# Side chains at an interface: a nanobody against ribosomal protein mL53

A histidine on a helix is the only aromatic residue in the site we study on large ribosomal subunit protein mL53 from Yarrowia. The rest of the site runs along that helix, through a loop and onto a β-strand, mixing small and branched nonpolar residues with a few polar and basic ones.

Target sequence: MITKYFTNIAVQFKASSAGAHTARTFLAAIPLSAKTGGTKIVAKVLPEAGNGEDKIEVKFKDGHVIKVDPKLGKFVDLSRQFDSHSQKLKIAEKIDA

The binder is a 124-residue nanobody, and its starting sequence is: QVQLQESGGGLVQTGGSLRLSCKASGRSFIILAMAWSRQAPGKQREFVASIIWVNGRTYYSGSVKGRFTVSRDNAKETVYLQMNDLKPEDSAVYYCAAKVLERGPDPYELAEYWGRGTQVTVSS

The predicted pose of the binder on its target:
């Protein structure tokens, strides 16, 4: 998973939800270098009884936001979605060089 | 805060085996992954093995693949490193590391912790 072009990562999930496995896998895949490189990374464990929904949200350096429901996909599919936008930004960076 | 305590290091003959343990303890944390790294005198710390906590998936450096096995006990919040067919070049201080979500001033934050290390010495 390419994290170079992320500015913000927000993850929220209920511990017992179907999406919790994917959310935890996603968080485990984030290198610490992303945090030290300036990406703000936060997680929220939602109350089981509340109205909160599972969410993985990534904001990119161009201001683009991708929001996904971790119940609706496997980590590999979510990672590909984020990498698709990162590749656009990588191409734009090369053109400016 | 999370504290990591390694154990199981010692002196062993070439071809021997050791099992390292590392227990995570502390207040209000969720383990995402645990890992073993090692550092020999005068060398940089190098990755040895890791395990993703939620699914048990493992990763190994090429130098230890097939000889070392990383495993976990979820209930004890403990990672293990079984080291077989030990060689003199495996001699190092072995460090445990954990990637966690820890409770800060709402929400949780991603953090990494390291243990103090345990010495493994393989004699020829």
């Amino acid at each position: 998973m390419i994290t170079k072009y992320f500015t913000n990562i927000a993850v929220q999930f209920k511990a017992s939800s179907a999406g919790a496995h994917t959310a935890r896998t996603f968080l485990a895949a984030i290198p610490l270098s992303a945090k030290t490189g300036g990406t703000k990374i936060v997680a929220k464990v939602l109350p089981e009884a509340g109205n909160g929904e599972d969410k993985i949200e990534v904001k990119f350096k161009d201001g683009h936001v991708i929001k996904v429901d971790p119940k609706l996909g496997k980590f590999v599919d979510l990672s590909r979605q984020f990498d698709s936008h990162s590749q656009k930004l990588k191409i734009a960076e090369k053109i400016d060089a | 805060q999370v504290q990591l305590q390694e154990s199981g290091g010692g002196l062993v003959q070439t071809g021997g085996s050791l099992r390292l343990s590392c227990k995570a303890s502390g207040r209000s944390f969720i383990i995402l992954a645990m890992a073993w790294s090692r550092q020999a005198p005068g060398k940089q710390r190098e990755f040895v093995a890791s395990i993703i906590w939620v699914n048990g998936r493992t990763y190994y450096s090429g130098s230890v693949k097939g000889r070392f096995t990383v495993s976990r006990d979820n209930a004890k919040e403990t990672v293990y490193l079984q080291m077989n067919d030990l060689k003199p070049e495996d001699s190092a201080v072995y460090y445990c590391a954990a990637k966690v979500l820890e409770r800060g001033p709402d929400p949780y934050e991603l953090a990494e912790y390291w243990g103090r290390g345990t010495q493994v010495t393989v004699s020829s």

All structures and binding effects here are computed, and none is measured. Residues are numbered sequentially along each chain, not by an antibody scheme.

At the start, the binder's CDR1 and CDR2 loops lie against the target helix, while CDR3 spans helix, loop and strand. Substitutions always refer to the binder. Each variant is built on, and compared with, the best design so far, which we call the reference.

## 1. Position 107

With p.Pro107Ala in place, predicted binding rises. In CDR3, Pro107 packs against target Val42, whereas alanine only grazes target Val42, Ala43 and Lys44. Lighter contact does not itself explain a gain. Removing the proline ring may let the backbone settle better beside the target strand. This variant becomes the reference.

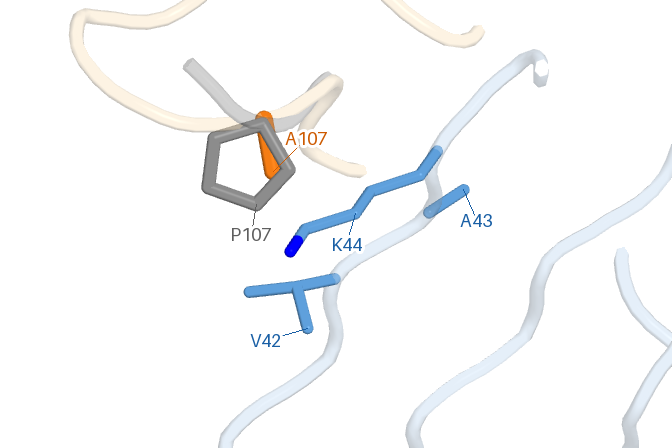
The p.Pro107Ala substitution beside target Val42, Ala43 and Lys44, with the old side chain gray, the new one orange and target residues blue. These views use one predicted model apiece and draw its polar contacts as dashes; the text goes by what most predictions agree on, which may be fewer bonds.

## 2. Position 55

For mutant p.Asn55Lys, predicted target binding is diminished. Asn55 in CDR2 lightly touches target His21 and Thr25, and lysine rests more firmly on His21. Closer contact is therefore not enough. One possible cost is a positive charge near a helix that already carries Arg24. The reference keeps asparagine.

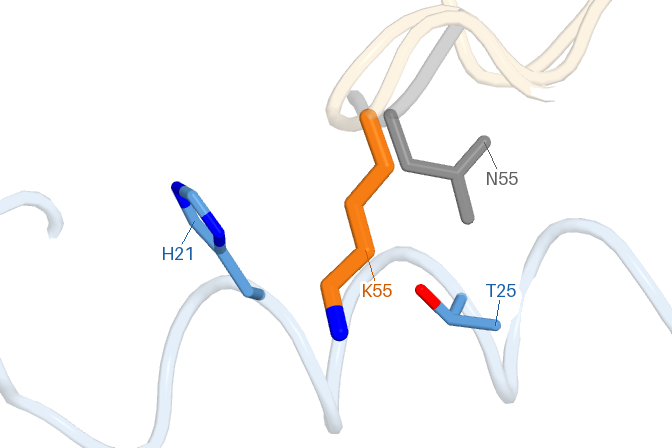
The p.Asn55Lys substitution with target His21 and Thr25.

## 3. Positions 55 and 111

Calculations indicate that p.Asn55His with p.Ala111Tyr favors complex formation. His55 packs against target His21, which asparagine only brushed. In CDR3, Tyr111 just reaches target Lys35, where alanine had no steady contact. A compact, mostly neutral ring may suit His21 better than lysine does, but we cannot divide the credit between the substitutions. Both are carried forward.

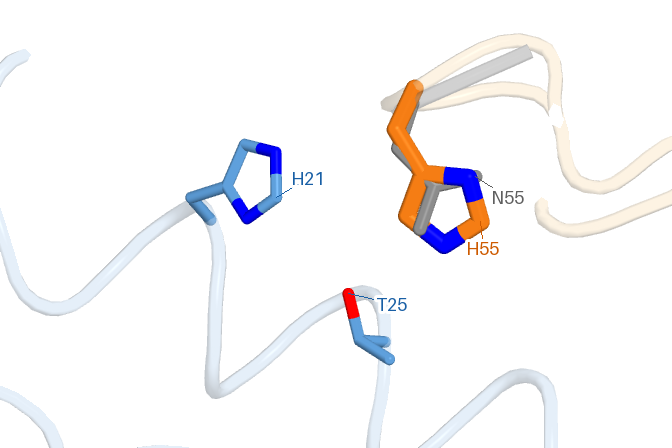
The p.Asn55His substitution with target His21 and Thr25.

## 4. Positions 99, 101 and 106

Carrying p.Lys99Arg, p.Leu101Ile and p.Asp106Met, the binder is predicted to bind far less readily. No reliable complex emerges, so we can read only the old CDR3 contacts. Lys99 lies on target Ala28 and hydrogen-bonds to the backbone of target Ala28 and Ile30. Leu101 bridges target Leu27 and Ala43, and Asp106 skims target Lys44.

Arginine keeps the charge and isoleucine the hydrophobicity, but both change shape, which may matter in a close fit. The reference stands.

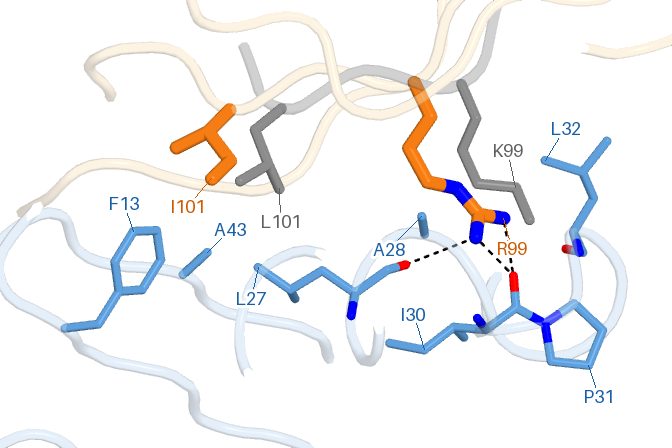
The p.Lys99Arg and p.Leu101Ile substitutions amid target residues including Leu27, Ala28, Ile30 and Ala43.

## 5. Positions 108 and 112

For p.Tyr108Val with p.Glu112Arg, the computed result is a large loss relative to the reference. The variant has no convincing bound arrangement. In the reference, CDR3 Tyr108 makes a backbone-to-backbone hydrogen bond with target Ala43 and covers Ala43 and Val45, while Glu112 leans on target Leu32. Removing the ring or reversing the charge could each be responsible. Neither is kept.

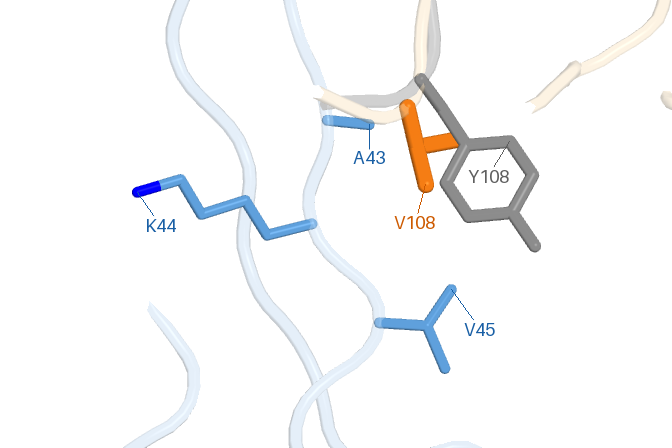
The p.Tyr108Val substitution, laid onto the earlier design's pose, with target Ala43, Lys44 and Val45.

## 6. Positions 58, 103 and 106

The p.Thr58Ala, p.Arg103Leu and p.Asp106Glu variant is a keeper, predicted to bind better. Positions 58 in CDR2 and 103 in CDR3 have no steady target contact before or after, and Glu106 grazes target Lys44 as aspartate did. Elsewhere, the backbone of binder Ile31 in CDR1 gains a hydrogen bond to target Arg24.

The substituted residues' own contacts do not explain the gain. A subtle loop adjustment, or less positive charge facing a basic site, might. All three enter the reference.

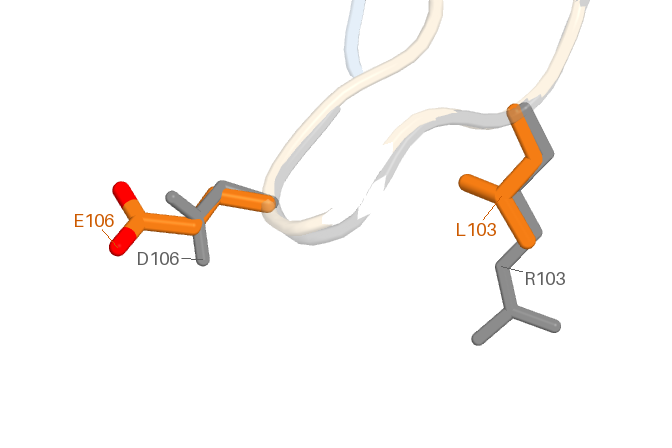
The p.Asp106Glu and p.Arg103Leu substitutions, with no target residue close enough to be drawn.

## 7. Position 110

With p.Leu110Val in place, predicted binding falls sharply. Leu110 in CDR3 nestles against target Ile30 and Ile41, and its backbone hydrogen-bonds to target Lys35. With valine, no dependable complex is found. This lone substitution shows that being nonpolar is insufficient here: valine is shorter and branches next to the backbone, so it probably cannot fill the same space. Leucine stays.

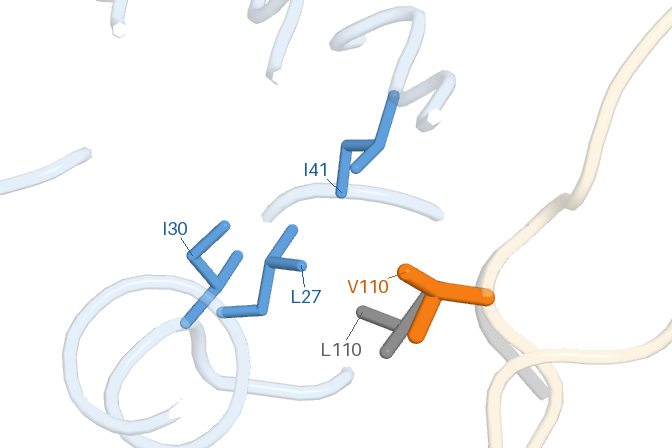
The p.Leu110Val substitution with target Leu27, Ile30 and Ile41.

## 8. Positions 55 and 108

For mutant p.His55Tyr with p.Tyr108Ser, predicted binding is greatly diminished. In the current reference, His55 packs on target His21 and Thr25 and hydrogen-bonds to Thr25; tyrosine retains only the His21 packing. Ser108 keeps the backbone bond and packing with target Ala43 but loses Val45.

Binder Ile52, Leu101 and Ala107 also lose their packing on target Ala28, Leu27 and Val42, respectively. A new salt bridge from binder Glu109 to target Lys35 apparently cannot offset this wider loosening. The reference is unchanged.

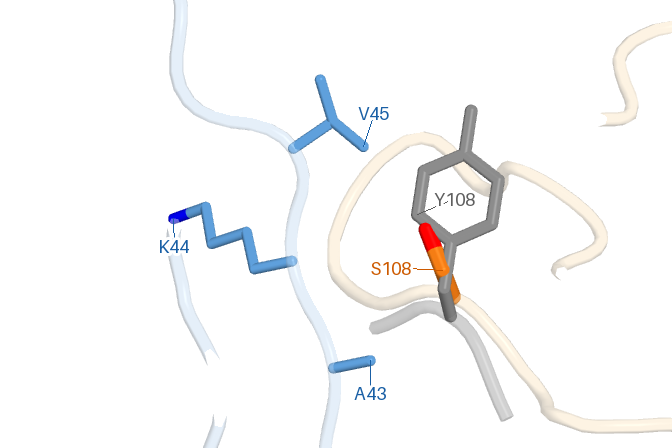
The p.Tyr108Ser substitution with target Ala43, Lys44 and Val45.

## 9. Positions 54, 109 and 110

Calculations indicate that p.Val54Leu, p.Glu109Tyr and p.Leu110Ser together strongly disfavor complex formation. They yield no trustworthy pose. In the reference, CDR2 Val54 sits against target His21 and Arg24, and CDR3 Glu109 skims target Ile41. Serine at 110 removes most of the side chain that meets target Ile30 and Ile41. Given variant 7, that could suffice, though the other substitutions may contribute. None is kept.

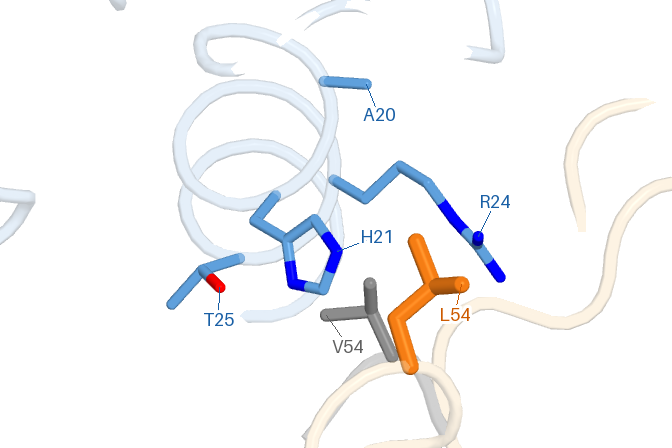
The p.Val54Leu substitution, laid onto the earlier design's pose, with target Ala20, His21, Arg24 and Thr25.

## 10. Positions 55, 107 and 108

Carrying p.His55Thr, p.Ala107Trp and p.Tyr108Val, the binder is expected to bind much less readily. Ala107 rests on target Val42 in the reference, while tryptophan spreads over target Ala10, Val11, Gln12, Val42, Ala43 and Lys44. Binder Leu103 also reaches target Val45.

Against this, Thr55 only brushes target His21 and Thr25, and Val108 retains just its backbone bond to target Ala43. Binder Lys99, Leu110 and Glu112 lose packing on target Ala28, Ile30 and Leu32, respectively. New surface at the edge seems a poor trade for the central fit, and the reference stands.

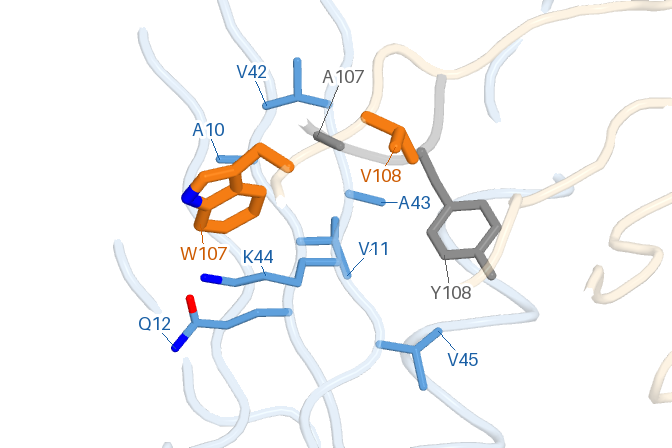
The p.Ala107Trp and p.Tyr108Val substitutions with target Ala10 to Gln12 and Val42 to Val45.

## 11. Positions 101 and 108

For p.Leu101Ile with p.Tyr108Ser, the prediction is a large loss relative to the reference. No credible complex is obtained. Binder Leu101 and Tyr108 both press on target Ala43, with leucine extending to target Leu27 and tyrosine to target Val45. Reshaping one and shortening the other plausibly undermines the same nonpolar patch from both sides. Neither is kept.

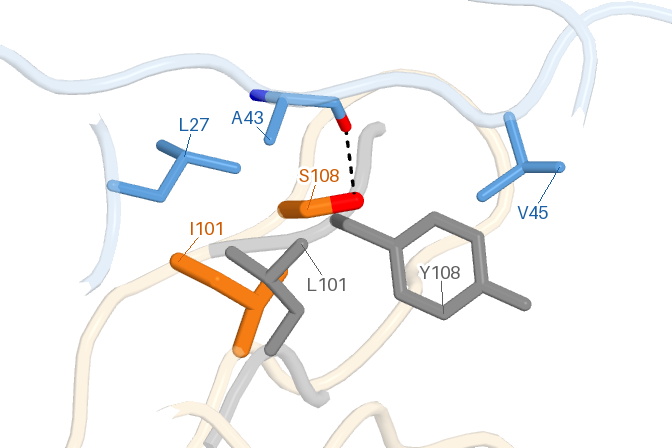
The p.Tyr108Ser and p.Leu101Ile substitutions with target Leu27, Ala43 and Val45.

## 12. Positions 32 and 112

The p.Leu32Ala and p.Glu112Gln variant is dropped, with far worse predicted binding. In the reference, the binder's Leu32 in CDR1 lies on target Arg24, Leu27 and Ala28, and Glu112 meets the target's own Leu32. The variant adopts a different pose, with Ala32 against target Ala92 near the C-terminus and Gln112 lacking steady contact. Losing the leucine's cover of the helix may release the original pose, but its effect is not isolated.

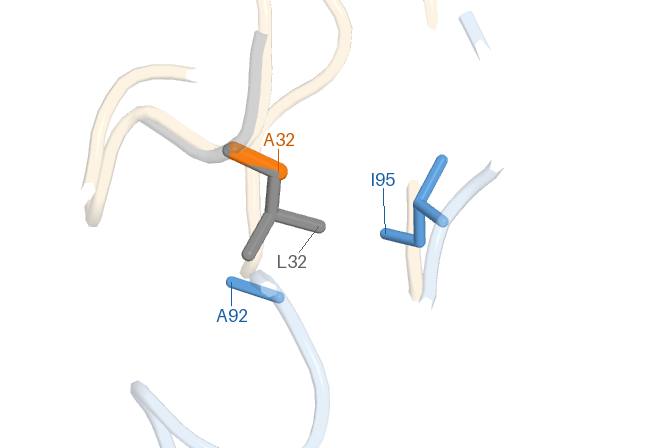
The p.Leu32Ala substitution, with the old binder laid onto the new pose, near target Ala92 and Ile95.

## 13. Positions 30, 107 and 108

With p.Ile30Leu, p.Ala107Ile and p.Tyr108Phe in place, predicted binding falls steeply. The variant has no reliable pose. In the reference, the binder's Ile30 in CDR1 just touches target Arg24 and Val45. Isoleucine at 107 adds bulk where alanine meets target Val42, and phenylalanine removes the hydroxyl from the ring covering target Ala43 and Val45. We cannot tell whether crowding or the missing hydroxyl matters. The reference stands.

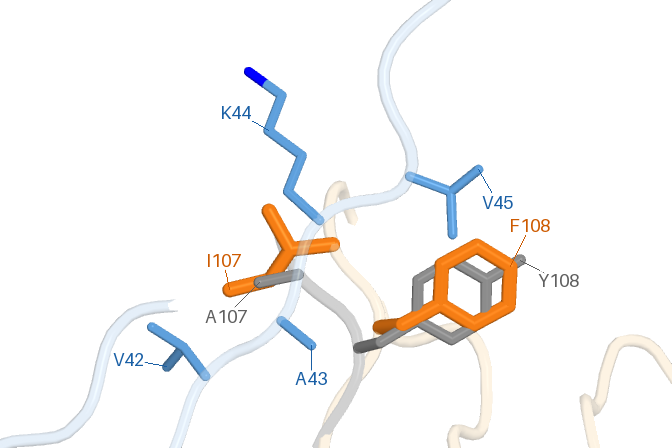
The p.Tyr108Phe and p.Ala107Ile substitutions with target Val42, Ala43, Lys44 and Val45.

## 14. Positions 108 and 110

For mutant p.Tyr108Ile with p.Leu110Met, predicted binding is severely diminished. No well-defined complex forms in the model. Isoleucine replaces the flat ring over target Ala43 and Val45, and flexible methionine replaces the branched leucine against target Ile30 and Ile41. Both newcomers are hydrophobic, which again suggests that shape matters. Neither is kept.

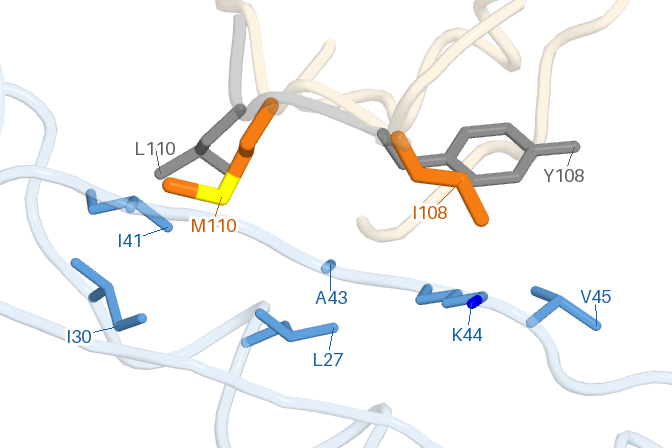
The p.Tyr108Ile and p.Leu110Met substitutions amid target residues including Ile30, Ile41, Ala43 and Val45.

## 15. Positions 31, 109 and 111

Calculations indicate that p.Ile31Tyr, p.Glu109Met and p.Tyr111Leu together strongly disfavor complex formation. No pose can be trusted. In the reference, binder Ile31 bonds to target Arg24 through its backbone, while Glu109 and Tyr111 only skim target Ile41 and Lys35, respectively. These contacts do not explain so large a loss; the side chains may help shape their loops. All three are left as they were.

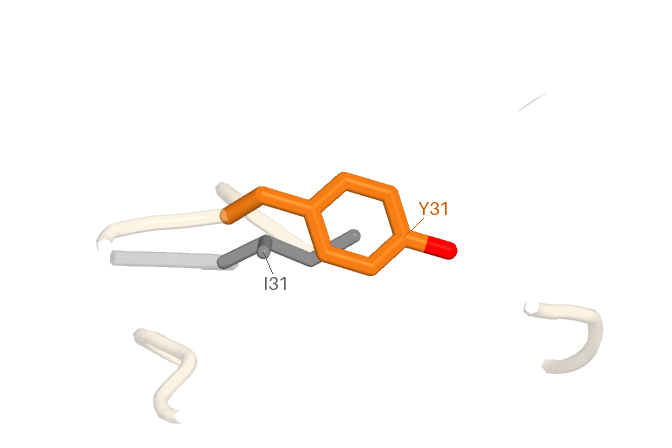
The p.Ile31Tyr substitution, with no target residue close enough to be drawn.

## 16. Positions 101 and 111

Carrying p.Leu101Tyr and p.Tyr111Ser, the binder is predicted to bind far less readily. Its placement on the target is unresolved. Tyrosine may be too large for the space Leu101 occupies between target Leu27 and Ala43, and serine removes the ring that brushes target Lys35. Either could contribute, and the reference is unchanged.

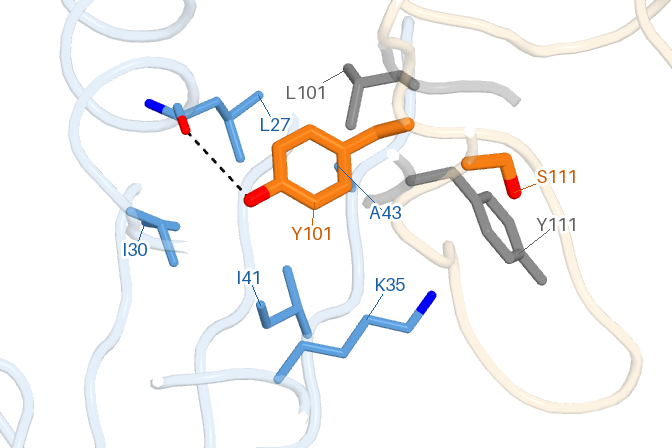
The p.Leu101Tyr and p.Tyr111Ser substitutions with target Leu27, Ile30, Lys35, Ile41 and Ala43.

## 17. Position 106

For p.Glu106Gly, the computed result is approximate parity with the reference. Glutamate and glycine both make only glancing contact with target Lys44. Since the whole side chain can go with little effect, its charge probably contributes little, despite the nearby lysine. With no gain, the reference keeps glutamate.

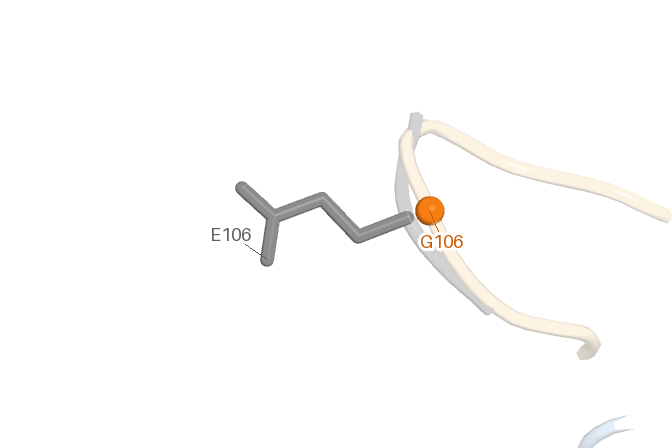
The p.Glu106Gly substitution, with no target residue close enough to be drawn.

## 18. Positions 30, 54 and 108

The p.Ile30Leu, p.Val54Ile and p.Tyr108Ser variant is dropped, with worse predicted binding. Binder Leu30 grazes target Phe13 and Val45 instead of Arg24 and Val45, and Ile54 preserves valine's packing on target His21 and Arg24. Ser108 holds target Ala43 but loses Val45.

Binder Leu101, Ala107 and Leu110 lose packing on target Leu27, Val42 and Ile41, respectively. The resemblance to variant 8 suggests that the Tyr108 ring supports its CDR3 neighbors.

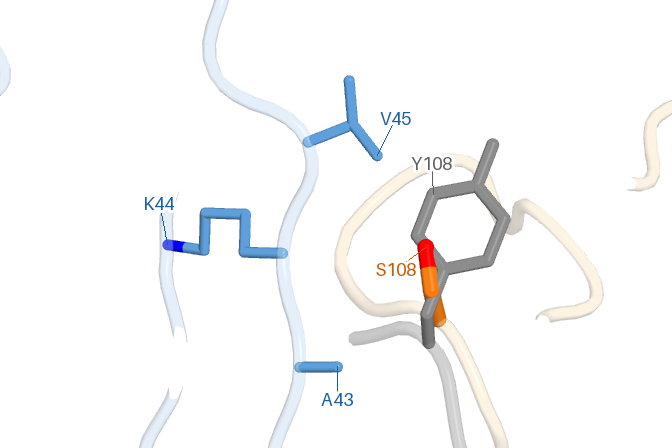
The p.Tyr108Ser substitution with target Ala43, Lys44 and Val45.

## 19. Position 99

With p.Lys99Val in place, predicted binding falls sharply. No convincing complex remains. Lysine lays its long chain on target Ala28 and offers its amino group to the backbone of target Ala28 and Ile30, where carbonyls lie exposed at the helix end. Valine has neither the reach nor a side-chain donor, which probably accounts for the loss. Lysine stays.

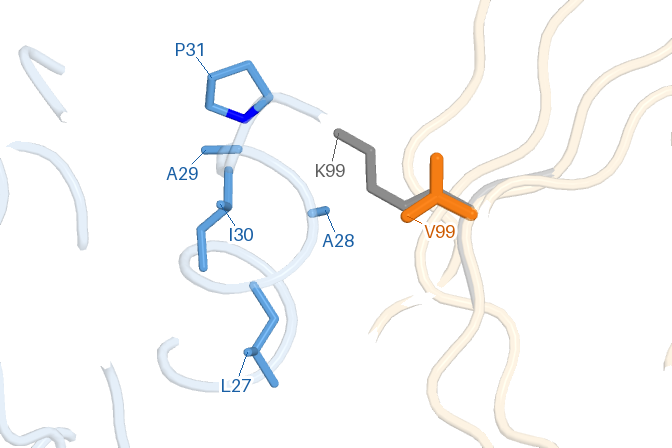
The p.Lys99Val substitution, laid onto the earlier design's pose, with target Leu27, Ala28, Ala29, Ile30 and Pro31.

## The resulting design

The best design overall is variant 6, which carries p.Asn55His, p.Thr58Ala, p.Arg103Leu, p.Asp106Glu, p.Pro107Ala and p.Ala111Tyr. It is predicted to bind far better than the starting nanobody, and its interface is modelled with confidence.

Final sequence: QVQLQESGGGLVQTGGSLRLSCKASGRSFIILAMAWSRQAPGKQREFVASIIWVHGRAYYSGSVKGRFTVSRDNAKETVYLQMNDLKPEDSAVYYCAAKVLELGPEAYELYEYWGRGTQVTVSS

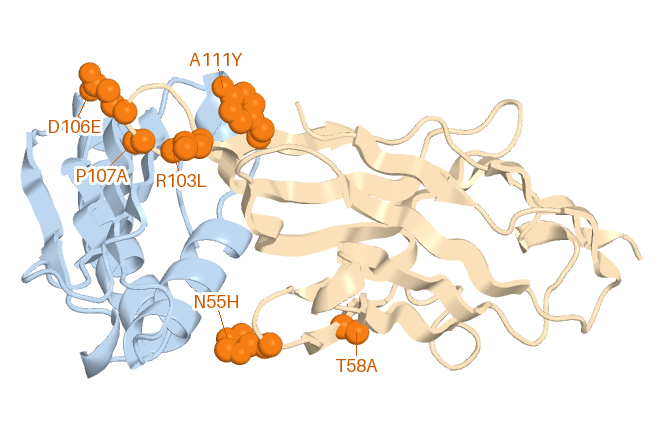
The whole final complex, with the target pale blue, the binder pale orange and the side chains that differ from the start as orange spheres.

## What this target wants from a binder

The predictions favor a closely fitted CDR3. The clearest evidence comes from single substitutions: lysine at 99 to bond with the end of the target helix, leucine at 110 against target Ile30 and Ile41, and alanine over proline at 107 beside target Val42. They also favor keeping Tyr108 over target Ala43 and Val45, Leu101 between target Leu27 and Ala43, and Glu112 against target Leu32, although these are only ever changed in combination.

Along the target helix, the favored design places nonpolar binder residues Leu32, Ile52 and Val54, with the binder's Ile31 backbone bonded to target Arg24. At binder position 55 it uses histidine, a compact ring that can both pack on target His21 and hydrogen-bond to target Thr25. Position 106 appears permissive.

The predictions argue against valine at 99 or 110, lysine at 55, and combinations that remove the Tyr108 ring or reshape Leu101. They give no support to adding bulk at 107, or to gaining peripheral contacts at the expense of the central packing.